Q: What surface does this nanobody cover on its target, a helix-turn-helix DNA binding domain protein from Micrococcaceae?

Target: MTVTVEQLEQALTTLDQVVAAVNIGRGSMVASYGHRTSSGSQEHAPLPVDVDLIDKKVAAHRLLMDRALRIALETNQPLTGRDVHSLTNYLYARAPWIVAQLWGLDFYKAVVEHTNGLDNARTRREPKVFAGRCAECDTDLYAVKGQPEARCGTCSATYEVLAWRDFARKHYGNYIGTPTDLSRKLSTPEYGIQVTADRIRKWAQRDKLERANPATNETGQPIPPAYRLNDVRDLYHNARRTPLEGRTA

Starting nanobody: QVQLQESGGGLVQAGGSLRLSCAVSGSLSGLIAVDWYRQAPGKQRELVASLITTGTTVYADSVKGRFTITRDNAKNTVYLQMNSLKPEDTAVYYCHALNYDFDYDLDLGQYWGQGTQVTVSS

Computed backbone of the complex, before any changes:
């Protein structure tokens, strides 16, 4: 069995992308639906350190470094950098030569194995959050928290998650709706905020939200309570704003 | 943060031997490699030897067979044994570590010691 140039090139590209997507919690806030301690103790710890995810990222880096450094020294073609992206580029450029080596197939298999292990560990441990709805086909979008882009599983359209949320914040900030209206609208790609109608009702019951519409119409009939989207969004963000202070890995 | 302290440099006659030490401390989770570089006057810094933390060692052609990089896990110390030294080996030798920084993002860091002078007289 042999490996093609295109197979190795794609495997290296995929590993680079998966390593770049790894988020061990440094850039992510603790999940909005609950906090977990890293040790499982009864006290809240800052963010948990995912040792397995760290170990797999390190193992993938060691694989690339070992091979690239051996090639650089054997061929007198120096590395351009020692980070994963530089190493995968270095190896990608030499894919035709690599697949011709007796060890080329084994290296390819190792790249795929590390990629799969890392990607599986990442997706199991980083919960996906609702990122909004696809503007093209109204499919729900999910992304790993902190991920910059979301892809629609139906039509493959991609969205920059932070830019989409900022646009929606500016565009729909004065909207008034019932808890059901707000839950749905906030969950769209424009806002990317996952909050249930029941959560909004509970905030109102606890006097954290003020009703934005009259209690009755002109004929005295009751009107369901409605709230300002900005008030709900602000309350959601305030609940999540407590920063993780000054931690280093 | 990884902290590196070199020792063992000095003046030696051609054909002689020296052993450089690099004590590695700080957070060692995510350590990828510990290396020795050298820089002779007027030259660019060059890789001499690398120890990938899985145990693999690699050497520049100019030192292969004469230099050996080893590790003492109990002391968290990496050694460069330099045998059959030549005047061309005269340089400042730097310990270097490639390590991930365990804040909330895995940023790759490079850490350098202050260097130790090796002078080989003819």
């Amino acid at each position: 069995m042999t490996v093609t140039v295109e197979q190795l090139e794609q495997a290296l590209t995929t590993l680079d992308q998966v390593v770049a997507a790894v988020n061990i919690g440094r850039g992510s806030m603790v999940a909005s639906y609950g906090h977990r301690t890293s040790s499982g103790s009864q006290e809240h710890a800052p963010l948990p350190v995912d040792v397995d995810l760290i170990d797999k990222k390190v193992a993938a880096h060691r694989l690339l470094m070992d091979r690239a450094l051996r090639i650089a020294l054997e061929t007198n073609q120096p590395l351009t950098g020692r980070d994963v992206h530089s190493l995968t580029n270095y190896l990608y450029a030499r894919a035709p030569w690599i697949v011709a080596q007796l060890w080329g197939l084994d290296f390819y298999k190792a790249v795929v194995e590390h990629t799969n292990g890392l990607d599986n560990a990442r997706t199991r441990r980083e919960p996906k959050v609702f990122a909004g709805r696809c503007a093209e086909c109204d499919t729900d979008l999910y992304a790993v928290k902190g991920q910059p882009e979301a892809r629609c599983g139906t039509c493959s359209a991609t969205y920059e998650v932070l830019a989409w949320r900022d646009f929606a914040r500016k565009h729909y900030g004065n909207y008034i709706g019932t808890p059901t209206d707000l839950s749905r609208k906030l969950s769209t790609p424009e806002y990317g905020i996952q909050v249930t109608a029941d959560r909004i009702r509970k905030w109102a019951q606890r006097d954290k939200l003020e009703r934005a519409n009259p209690a009755t119409n002109e004929t005295g009939q009751p009107i369901p309570p409605a709230y300002r989207l900005n008030d709900v969004r602000d309350l959601y963000h305030n609940a999540r704003r407590t920063p993780l202070e000054g931690r280093t890995a | 943060q990884v902290q590196l302290q070199e020792s063992g440099g000095g003046l030696v006659q051609a054909g002689g031997s020296l052993r450089l030490s690099c004590a590695v401390s700080g957070s060692l989770s995510g350590l990828i490699a510990v290396d020795w570089y050298r820089q002779a006057p007027g030259k660019q810094r060059e890789l001499v030897a690398s120890l990938i933390t899985t145990g693999t060692t690699v050497y520049a052609d100019s030192v292969k067979g004469r230099f050996t990089i080893t590790r003492d896990n109990a002391k968290n110390t990496v050694y460069l044994q330099m045998n059959s030294l030549k005047p061309e080996d005269t340089a400042v030798y730097y310990c270097h570590a490639l390590n991930y920084d365990f804040d909330y993002d895995l940023d790759l860091g490079q850490y350098w010691g202050q260097g130790t002078q090796v002078t080989v007289s003819s």

A: It covers a helical face running from target Ile54 to Leu73, where hydrophobic side chains lie among charged ones, plus loops bearing target Arg26, Arg82 and Asp83. All structures and binding changes here are computational predictions, not observations.

Q: What does Thr54Val+Val58Ile+Leu108Pro do to the binder?

A: It is predicted to be strongly deleterious. Originally, binder Thr54 rests against target Arg62, binder Val58 against target Leu69 and Leu73, and binder Leu108 against target His61 and Asp83. The variant cannot be placed reliably. Proline may distort CDR3, but either CDR2 substitution could also contribute.

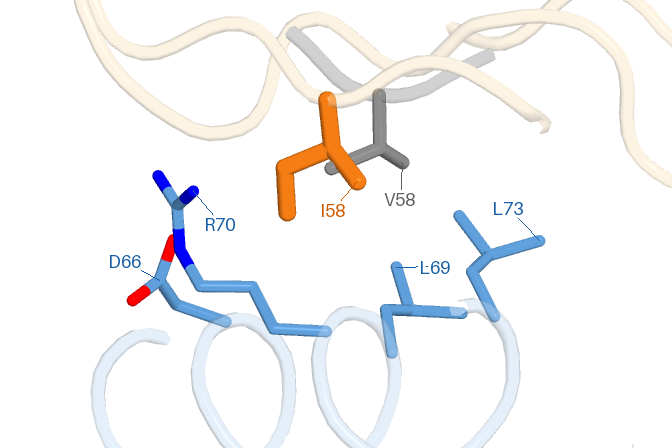
Val58Ile is shown with the old side chain gray, the new one orange, and target Asp66, Leu69, Arg70 and Leu73 blue. Dashes in these pictures mark polar contacts in a single prediction; only those that persist from model to model count as bonds in the text.

Q: And Phe102Leu+Leu108Glu, both in CDR3?

A: The prediction is strongly deleterious, with no dependable binding geometry. Leucine offers less surface than binder Phe102, which lies against target Ile54, and glutamate would bring a negative charge toward target Asp83, plausibly repelling it.

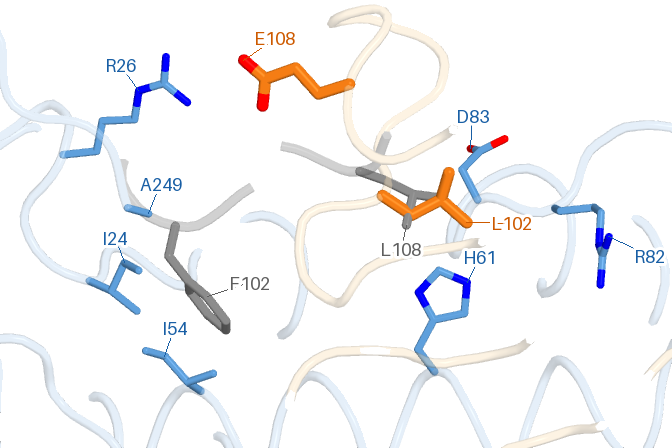
Phe102Leu+Leu108Glu is overlaid on the earlier pose, with target residues including Ile54, His61 and Asp83.

Q: How about Ile32Phe+Asp105Ala+Leu106Val?

A: This too is predicted to be severely deleterious. In CDR1, Ile32 fits against target Val58, His61 and Arg62, where a ring might be crowded. In CDR3, Asp105 meets target Arg26, and Leu106 meets target Ile24, Ile54 and Lys57. Shorter side chains might lose those contacts, though the new pose is uncertain.

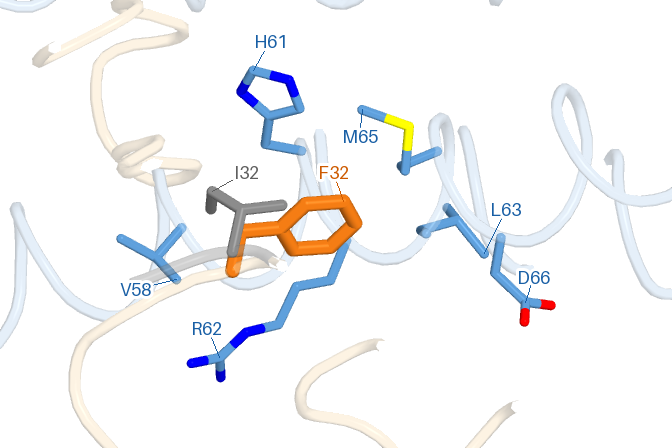
Ile32Phe is overlaid on the earlier pose near target Val58, His61, Arg62 and Met65.

Q: What happens with Val58Ala+Phe102Asn+Leu106Tyr?

A: It is predicted to be beneficial and replaces the start as the working design. Binder Ala58 keeps target Leu69 but loses Leu73, while binder Asn102 lets go of target Ile54. Binder Tyr106 lies against target Arg26 and Ile54, with a backbone hydrogen bond to Lys57. The pose shifts, and binder Ile52 leaves target Arg62. Tyrosine may suit this mixed patch because its ring can pair with both arginine and aliphatic groups, but its contribution is not isolated.

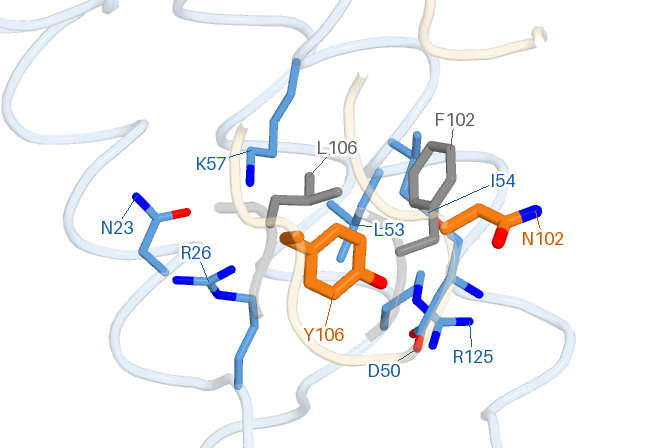
Leu106Tyr+Phe102Asn appears with target residues including Arg26, Ile54 and Lys57.

Q: What about adding Gly30Asp+Leu98Ile+Tyr100Phe?

A: A large deleterious effect is predicted, and the pose becomes unreliable. Binder Gly30 only grazes target Val58, and binder Leu98 leans on target Arg82. Binder Tyr100 covers target Lys57, Val58 and His61, hydrogen bonding to the histidine. Losing its hydroxyl may matter, as may losing glycine's flexibility.

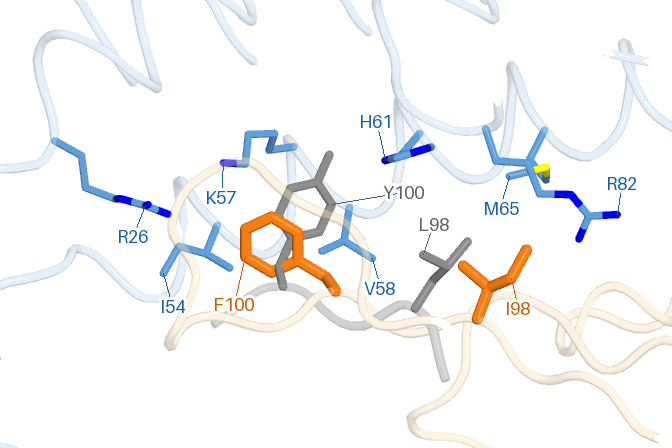
Tyr100Phe+Leu98Ile is drawn with target residues including Lys57, Val58, His61 and Arg82.

Q: How does Thr54Lys+Asp101Leu fare?

A: It is expected to be highly deleterious. In the working design, Thr54 touches target Arg62 and hydrogen bonds to target Asp66, whereas binder Asp101 has no consistent partner. Lysine could in principle pair with the aspartate, but may be too long or repelled by the arginine. No trustworthy pose settles this.

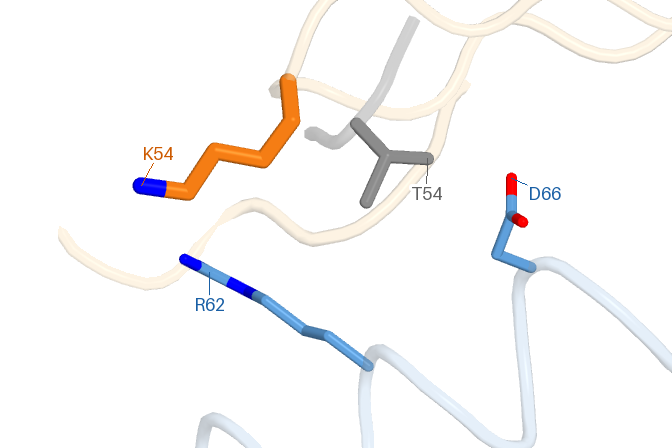
Thr54Lys is shown beside target Arg62 and Asp66.

Q: And Ile52Leu+Asp107Tyr?

A: That pair is predicted to be strongly deleterious. Binder Ile52 sits on target Met65 and Leu69, and binder Asp107 brushes target Lys57. Altered branching or the loss of an acid near lysine could be responsible, but the new contacts are unresolved.

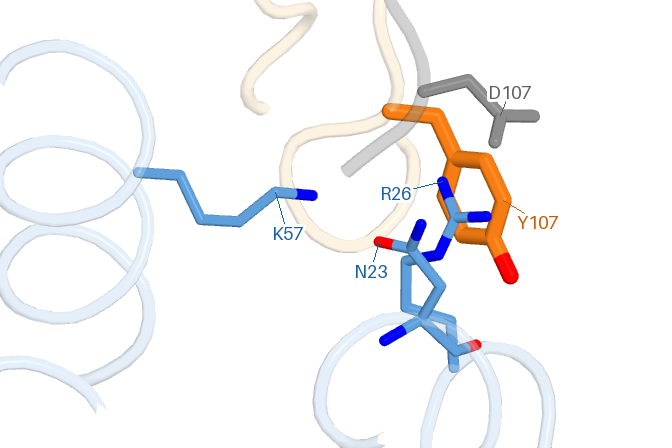
Asp107Tyr is overlaid on the earlier pose with target Asn23, Arg26 and Lys57.

Q: What comes of Ser29Ala+Asp101Asn?

A: The predicted effect is deleterious, though less severe. Binder Ser29 skims target Val58 and Arg62, whereas alanine makes a backbone hydrogen bond to that arginine. Binder position 101 still lacks a steady contact. As the pose moves, binder Leu98 gains target Met65 and binder Ile32 loses target Val58. These mixed changes do not clearly explain the decline.

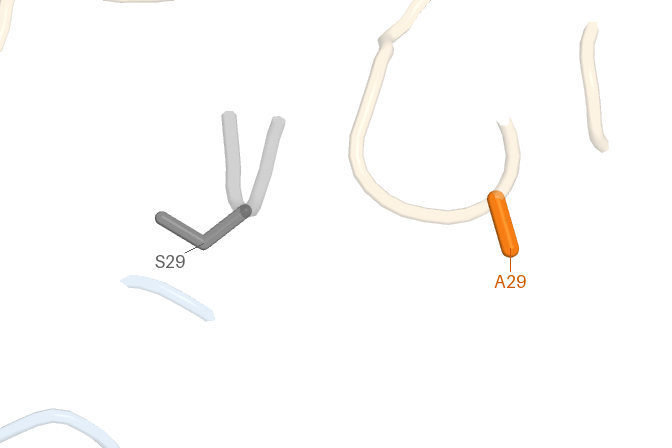
Ser29Ala is shown with the old binder overlaid on the new pose and no target residue near enough to draw.

Q: What about Leu31Met+Tyr100Lys+Tyr106Phe?

A: It is computed to be sharply deleterious, leaving the placement uncertain. Binder Leu31 bonds to target Arg62 through its backbone, which methionine could also do, and binder Phe106 retains a ring. Binder Lys100 is the likelier suspect, replacing an aromatic contact with positive charge near target Lys57, but the three effects cannot be separated.

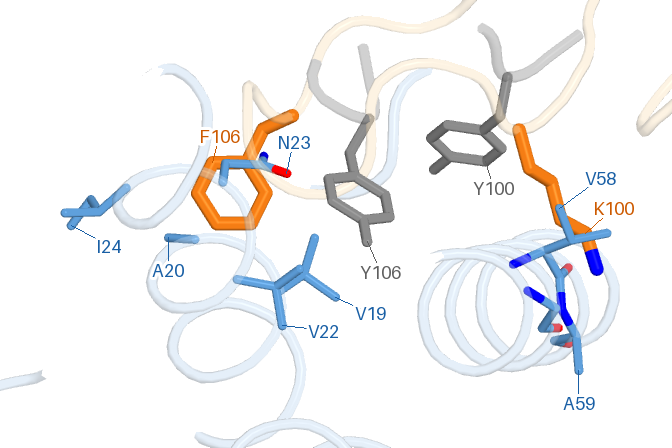
Tyr106Phe+Tyr100Lys is overlaid on the earlier pose, with target residues including Ile24, Asp55 and Val58.

Q: And Ile32Val+Tyr100Val?

A: Again the prediction is strongly deleterious, without a settled pose. Binder Ile32 and Tyr100 both cover target Val58 and His61. Two valines probably leave that patch underfilled, and neither side chain can hydrogen bond.

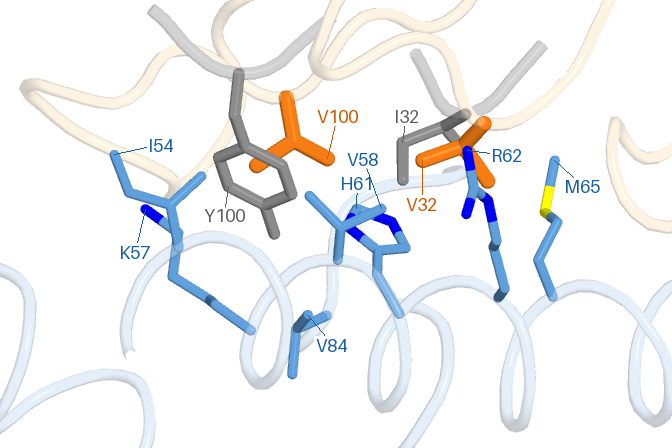
Tyr100Val+Ile32Val appears with target residues including Lys57, Val58, His61 and Met65.

Q: What does Ala33Ile+Asp107Glu do?

A: It is predicted to be beneficial, and both substitutions join the working design. In CDR1, Ala33 hardly reaches target Arg82, while isoleucine, in a shifted pose, rests on target Met65. Binder Glu107 turns a glancing contact with target Lys57 into a salt bridge. Added hydrophobic surface and the acid's longer reach may both help.

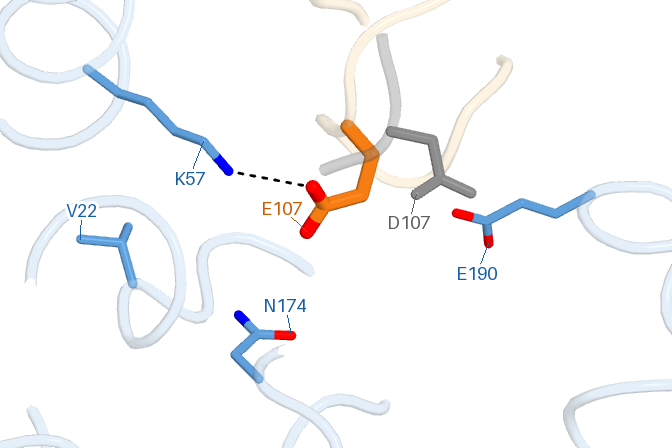
Asp107Glu is shown with the old binder overlaid on the new pose and target residues including Val22 and Lys57.

Q: How about Ser29Tyr+Leu108Glu?

A: This variant is predicted to be strongly deleterious. Binder Tyr29 reaches target Ile54, replacing serine's faint contacts. The pose shifts, and binder Tyr106 loses its contact with target Ile24 while regaining a backbone hydrogen bond to target Lys57. Binder Glu108 lies against target His61 and Asp83 as leucine does, but puts two negative charges together, a likely penalty.

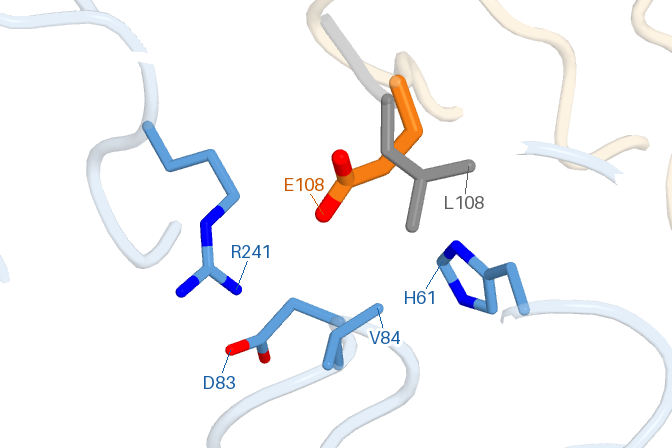
Leu108Glu is shown near target His61, Asp83 and Val84, with the old binder overlaid on the new pose.

Q: And Leu108Glu+Gln110Glu?

A: A heavily deleterious result is predicted, with no reliable placement. Binder Gln110 has no lasting target contact, so suspicion again falls on replacing leucine with an acid beside target Asp83. That fits all three Glu108 variants, although none isolates it.

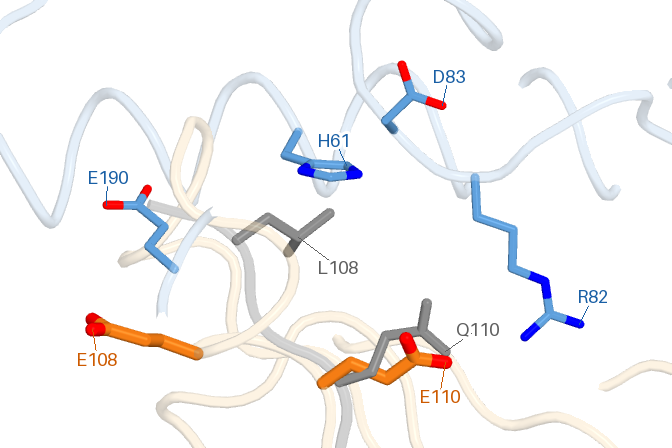
Leu108Glu+Gln110Glu is overlaid on the earlier pose with target His61, Arg82, Asp83 and Glu190.

Q: What happens with Ile52Val+Asp105Gly?

A: The pair is predicted to be beneficial and is carried forward. Binder Val52 keeps isoleucine's contacts with target Met65 and Asp66 but loses Leu69. Binder Asp105 lightly touches target Gly25, Arg26 and Gly27, while glycine brushes only Gly25. These contacts do not explain the gain; perhaps valine lets CDR2 settle, or glycine relaxes CDR3.

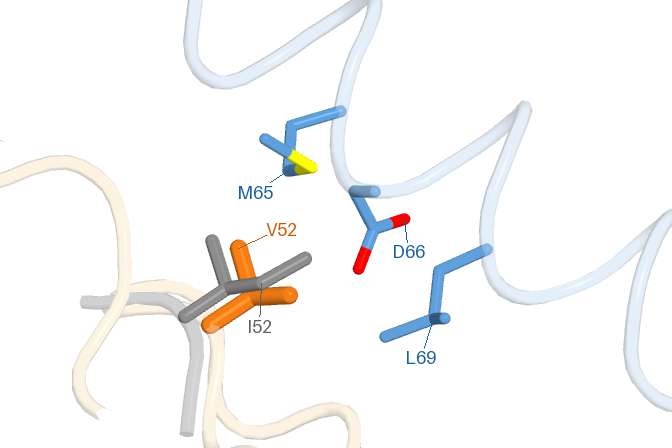
Ile52Val is drawn with target Met65, Asp66 and Leu69.

Q: Which design comes out best overall?

A: The one carrying Ala33Ile+Ile52Val+Val58Ala+Phe102Asn+Asp105Gly+Leu106Tyr+Asp107Glu. It is predicted to bind far better than the start, with a confidently modelled interface.

Its sequence: QVQLQESGGGLVQAGGSLRLSCAVSGSLSGLIIVDWYRQAPGKQRELVASLVTTGTTAYADSVKGRFTITRDNAKNTVYLQMNSLKPEDTAVYYCHALNYDNDYGYELGQYWGQGTQVTVSS

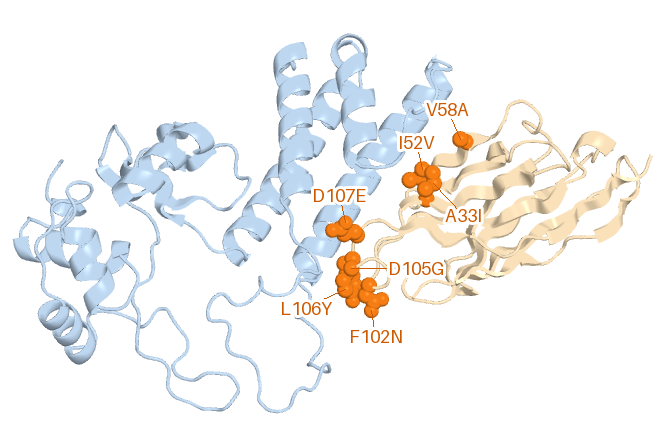
The whole complex shows the target in pale blue, the binder in pale orange, and side chains that differ from the start as orange spheres.

Q: So what does this target want from a binder?

A: The predictions favor hydrophobic cover over target His61 and Met65, supplied by binder Ile32, Ile33, Val52, Tyr100 and Leu108, with the tyrosine also hydrogen bonding to the histidine. Compact side chains seem to suit CDR2, where Ala58 now meets target Leu69 and Leu73. In CDR3, aromatic Tyr106 covers target Ile24, Val49 and Ile54.

Polar partners surround this core. Target Arg62 hydrogen bonds with binder Thr53 and the backbone of binder Ser29 and Leu31, and target Asp66 with binder Thr54 and Thr56. Target Arg82 is held by binder Asp35, Ser50 and Leu98. A long acid appears useful at binder position 107, whose salt bridge ends up with target Arg26 rather than Lys57.

The predictions disfavor glutamate or proline at binder position 108, and replacing binder Ile32, Thr54 or Tyr100. Because every variant combines substitutions, these preferences remain inferences.